# Fitting a nanobody to a DUF5675 domain-containing protein

How do you bind a surface that is oily in one place and charged right next door? That is the problem posed by our target, a DUF5675 domain-containing protein. The site brings together a helical face rich in leucine and neighboring strands that carry both acidic and basic side chains. A binder has to displace water from this mixed surface and make up for whatever that water was providing.

Here is the target: MELTLTRTTKRKGCTLGVLVVDGKEMCDTMEPTWRDLKKERKVKGCTAIPEGRYPVVITLSPKFGKWLPLLLNVPFFEGIRIHAGNLPADTEGCILVGEYNEETRQLECSTLYVRLLKQLIVEAKERGEGVWITVK

And here is our starting nanobody: QLQLQESGPGLVKPSETLSLTCTVSGGSTGDLLEYWGWIRQPPGKGLEWIGHILGGEITKYNPSLENRVTISVDTSKNQFSLKLSSVTAADTAVYYCARFGYRPDEVYHRGQGTLVTVSS

Every structure and every change in binding we discuss comes from a computational model, and none is measured. Residues are numbered sequentially along each chain, without an antibody numbering scheme.

Let's get our bearings. In the binder's CDR1 loop, L32 and L33 lie against the target's helix and strands, while D31 and E34 pair with target K24. In CDR2, binder L54, E57 and I58 face the helix. From CDR3, binder Y102 lies along target residues 25 to 28. We compare each variant with the best design so far, which we call the reference, beginning with this one.

## L54F

Now, when it comes to L54F, predicted binding gets worse. In the reference, this CDR2 leucine rests against Y113 and L116 of the target helix. Phenylalanine is also hydrophobic, but its broad, rigid ring may fit that spot less well. The variant has no reliable modelled structure, so we cannot check that idea. We keep L54.

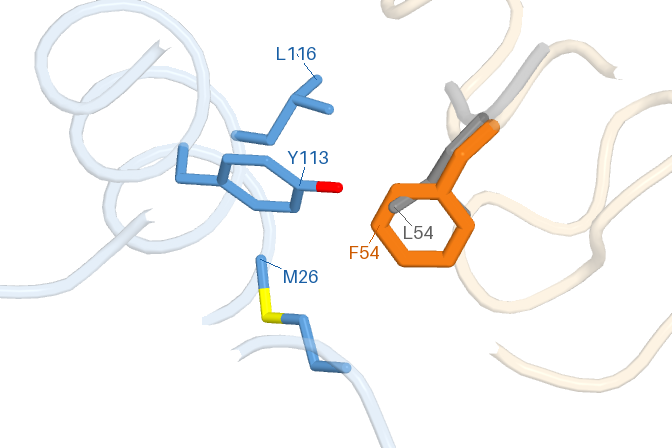
The L54F site with target M26, Y113 and L116, showing the old side chain in gray, the new one in orange and target residues in blue. The close-ups each come from a single predicted structure, whose polar contacts are dashed; the description keeps to bonds found in a majority of the models.

## L32I and L33N

The L32I and L33N variant's affinity is predicted to sink far below the reference. Binder L32 normally touches target L116, Q119 and L120, and binder L33 spans target V21, K24, M26 and L120. The model cannot place the new residues with confidence. Putting a polar asparagine into such oily surroundings is plausibly costly, but isoleucine changes the shape next door too, and we cannot separate the effects. Both leucines stay.

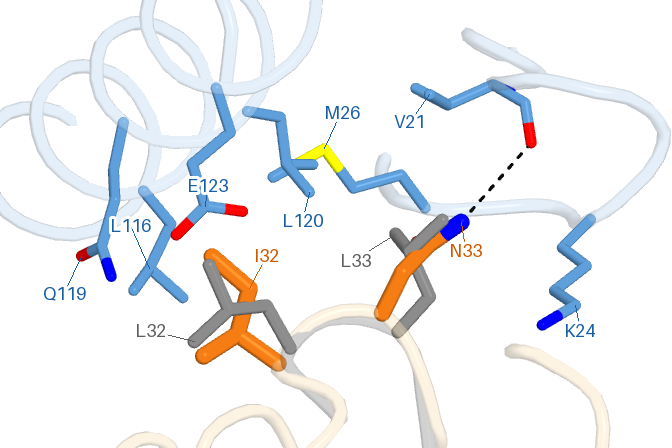
L32I and L33N, with target V21, K24, M26, L116, Q119 and L120.

## I58M

For I58M, the computed effect is unfavorable for binding. This CDR2 isoleucine sits against target L112, Y113 and L116. Methionine keeps L112 and Y113 but loses L116, and a new salt bridge from binder K60 to target E99 does not make up the difference. A compact, branched side chain seems to cover this patch better than a flexible one. We keep I58.

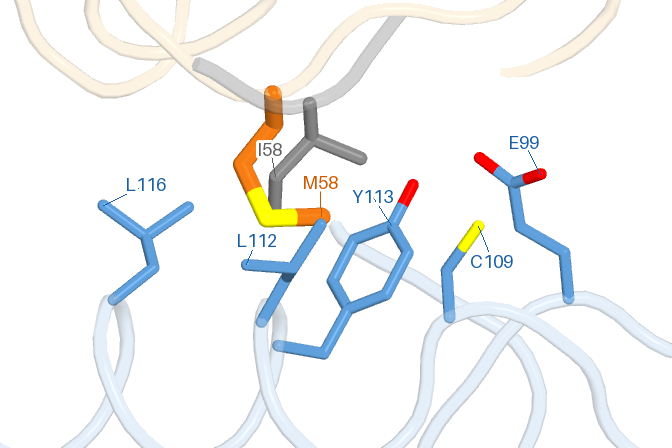
I58M, with target E99, C109, L112, Y113 and L116.

## L32F and L33F

When it comes to L32F with L33F, modelled binding gets much worse. These are the CDR1 leucines that together cover the target from V21 and M26 across to L116 and L120. Both positions remain hydrophobic, so oiliness alone appears insufficient. The rings may be too bulky, although no dependable pose emerges to show it. The reference is unchanged.

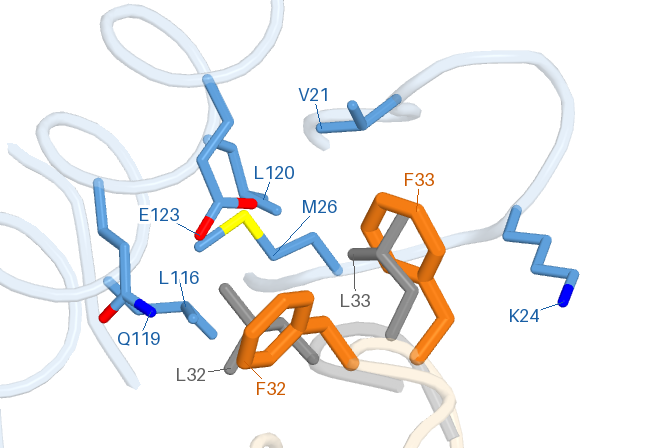
L32F and L33F, with target V21, K24, M26, L116, Q119 and L120.

## L32V and Y102G

With L32V and Y102G, expected affinity falls far below the reference. Valine shortens the binder side chain facing target L116, Q119 and L120. Glycine removes the CDR3 tyrosine that lies along target E25, M26, C27 and D28 and hydrogen-bonds to both the backbone and side chain of D28. Either loss could matter, and the variant's geometry is too uncertain to say more. We carry neither forward.

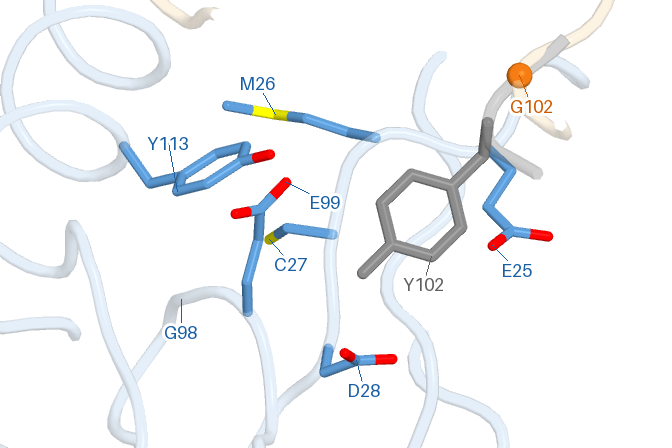
Y102G, with target residues including E25, M26, C27 and D28.

## E34H and Y102Q

Take E34H together with Y102Q: the predicted effect on binding is unfavorable. In CDR1, E34 forms a salt bridge with target K24, whereas histidine only grazes that lysine. In CDR3, glutamine keeps contact with target C27 and a hydrogen bond to D28, but covers less of the strand than tyrosine does. Binder K60 gains packing and a salt bridge with target E99, apparently too little to offset the combined losses. The reference stands.

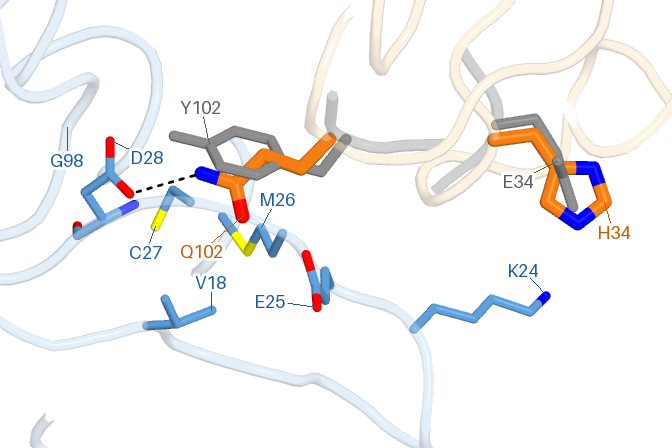
E34H and Y102Q, with target K24, E25, M26, C27 and D28.

## L32I and L33M

Now, with L32I and L33M, computed binding gets worse. Binder I32 reaches the same target residues as the leucine, while binder M33 keeps K24, M26 and L120 but loses V21. The charges around target K24 also shift: its salt bridge to binder D31 goes, and the like-charged binder R99 comes close. Even conservative swaps here may disturb their neighbors, though we cannot blame either alone. We retain the leucines.

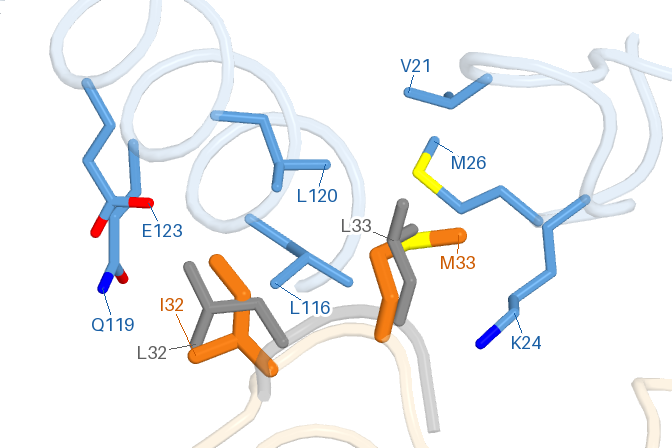
L32I and L33M, with target V21, K24, M26, L116, Q119 and L120.

## Y102K

The Y102K variant's predicted affinity rises above the reference. Lysine gives up the tyrosine's hydrogen bonds to target D28 and much of its packing, but stays against target E25 and forms a salt bridge with it. Elsewhere, binder E106 no longer sits close to that same acid, binder K60 pairs with target E99, and binder Y35 loses its hydrogen bond to the target's M26 backbone.

The likely lesson is that this acidic patch values a complementary charge more than broad aromatic contact. This variant becomes the reference.

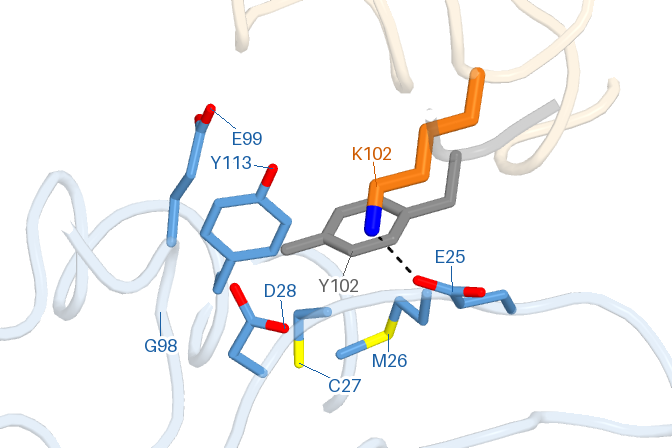
Y102K, with target E25, M26, C27, D28 and E99.

## K102R

For K102R, the modelled effect is favorable for binding. Where lysine pairs only with target E25, arginine forms salt bridges with E25, D28 and E99 and lies along E25, M26 and C27. Its flat guanidinium group offers hydrogen bonds in several directions, which plausibly suits a cluster of acids.

Binder Y35 also gains hydrogen bonds to the target backbone at E25 and M26, and binder R103 pairs with E25, although binder D31 lets go of target K24. We carry R102 forward.

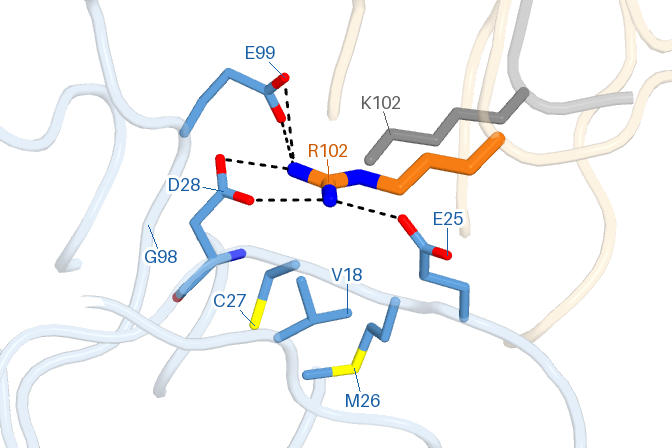
K102R, with target E25, M26, C27, D28 and E99.

## Y35R and E57F

When it comes to Y35R with E57F, predicted binding gets better. In CDR2, E57 touches target L112 and pairs with R115. Phenylalanine trades that salt bridge for packing across L112, R115 and L116, a sensible match for a largely nonpolar helical face. In CDR1, R35 keeps the hydrogen bond to the target's M26 backbone but loses the one to E25.

Around them, binder D31 regains target K24 and binder L54 settles back against target Y113. Binder R102 loses contact with target M26, and binder R103 its salt bridge with E25. The ring is a tempting explanation, but the mutations arrive together, so the credit belongs to the pair. Both enter the reference.

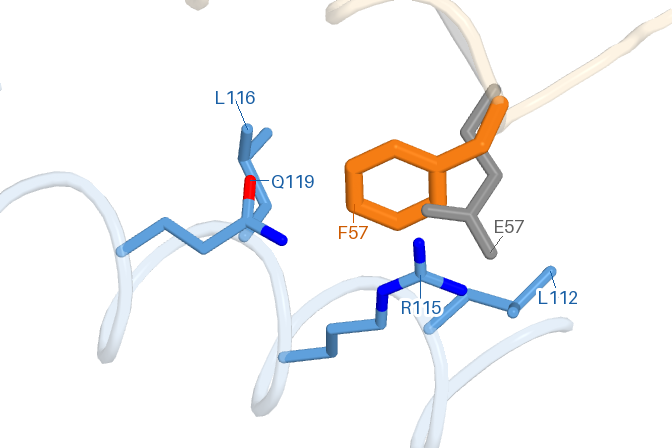
E57F, with target L112, R115, L116 and Q119.

## I58N

The I58N variant's affinity is expected to drop far below the reference. Asparagine is similar to isoleucine in size, but it is polar, and it keeps only target L112 while losing Y113 and L116. A new hydrogen bond from binder R35 to target Y113 does not rescue it. As with methionine, poorer coverage of the helix appears to be the cost. We keep I58.

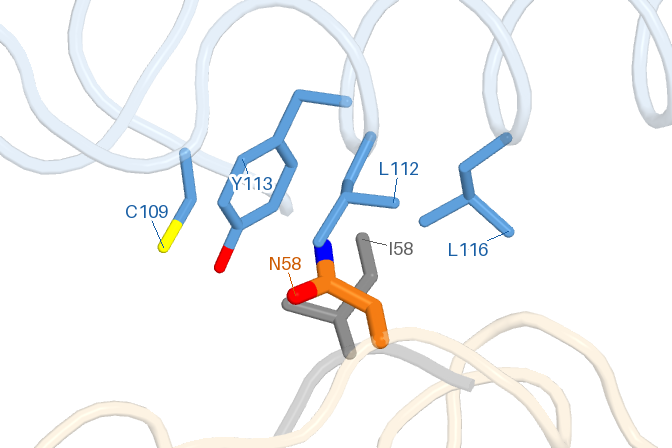
I58N, with target C109, L112, Y113 and L116.

## L33F

For L33F on its own, the computed effect is unfavorable. The ring still touches target V21, K24 and L120, but loses the leucine's contact with M26, and binder D31 loses its salt bridge with K24. This suggests that the space between strand and helix suits the particular shape of leucine. L33 stays.

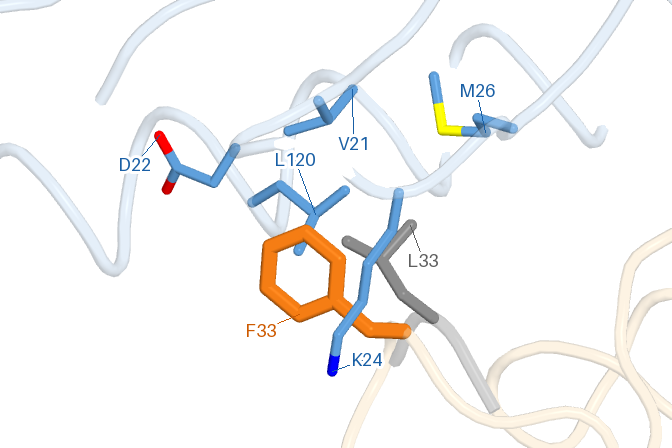
L33F, with target V21, D22, K24, M26 and L120.

## F57N and I58R

Now, with F57N and I58R, modelled binding gets much worse. Binder N57 makes no lasting contact, and binder R58 turns to target C109 and a salt bridge with E99. Between them, these positions abandon their packing on target L112, Y113, R115 and L116. Meanwhile, binder R102 loses its own bridge to E99, and binder L32 loses contact with target E123. We seem to have given up a hydrophobic patch merely to hand a salt bridge from one arginine to another. Neither mutation is kept.

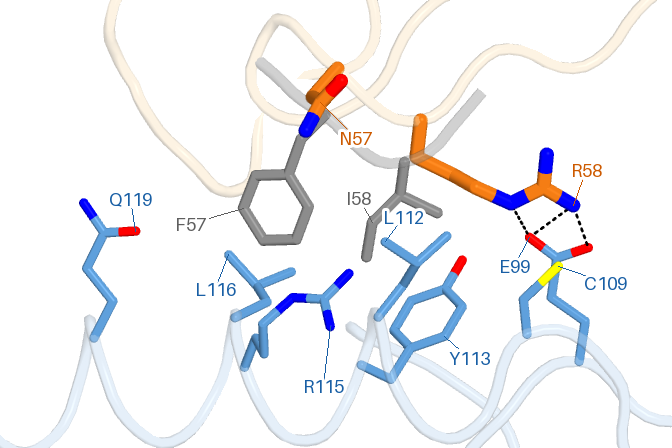
F57N and I58R, with target E99, C109, L112, Y113, R115 and L116.

## D31Q

The D31Q variant's predicted affinity stays about level with the reference. The CDR1 aspartate pairs with target K24, and glutamine finds no stable partner. Perhaps that salt bridge is worth little because binder E34 already engages the same lysine. With no clear gain, we keep D31.

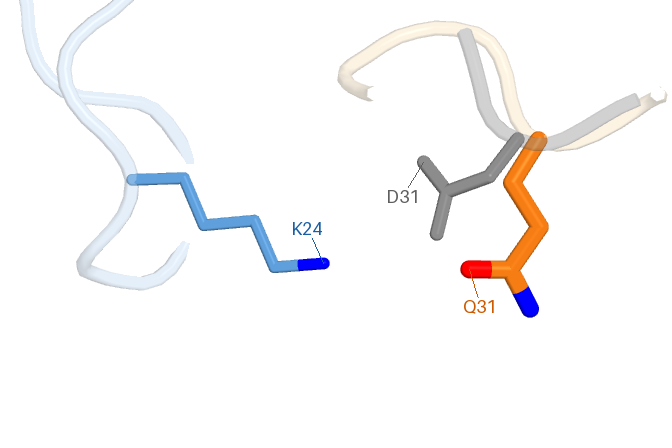
D31Q, with target K24.

## F57Y

For F57Y, the computed effect is roughly neutral. Tyrosine preserves the ring's contacts with target L112, R115 and L116, reaches Q119, and hydrogen-bonds to Q119 and the L116 backbone. The contacts alone do not explain the lack of gain, though the new bonds may only repay the cost of taking the hydroxyl out of water. We keep F57.

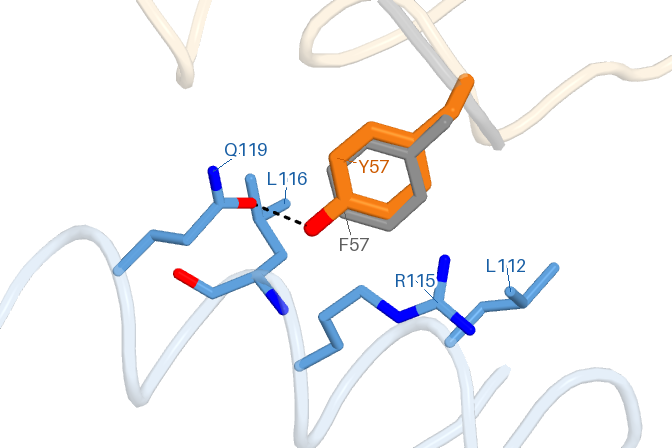
F57Y, with target L112, R115, L116 and Q119.

## Y35R, E57F and Y102R together

The best design in the series carries Y35R, E57F and Y102R. Its predicted binding is far better than that of the starting nanobody, and its interface is modelled with confidence.

Here is its sequence: QLQLQESGPGLVKPSETLSLTCTVSGGSTGDLLERWGWIRQPPGKGLEWIGHILGGFITKYNPSLENRVTISVDTSKNQFSLKLSSVTAADTAVYYCARFGRRPDEVYHRGQGTLVTVSS

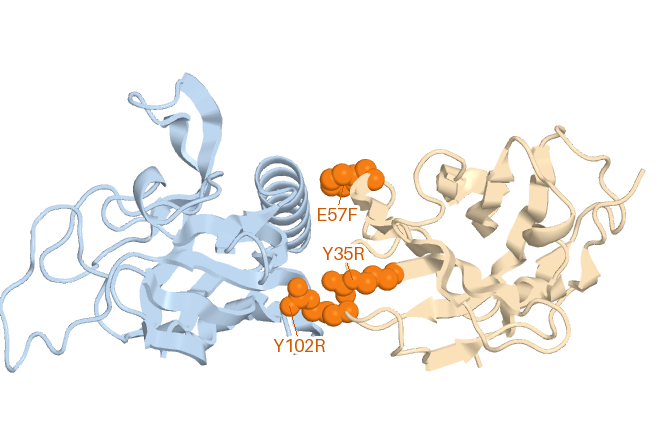
The whole final complex, with the target in pale blue, the binder in pale orange and the side chains that differ from the start as orange spheres.

So what does this target want? The predictions favor a closely fitted hydrophobic surface, with leucines at binder positions 32, 33 and 54 and isoleucine at 58, covering the target helix and nearby V21 and M26. At binder position 102 they favor a positive charge, with arginine ahead of lysine, facing target E25, D28 and E99. They also favor an aromatic ring at 57 in combination with arginine at 35, and phenylalanine and tyrosine serve about equally. Opposite target K24, binder D31 appears replaceable, while E34 is prudent to keep, since it is never changed alone.

The predictions argue against enlarging binder L33 or L54 to phenylalanine, reshaping the CDR1 leucine pair, or putting polar or flexible side chains at 58. In these variants, a new salt bridge or hydrogen bond does not pay for lost packing on the target helix.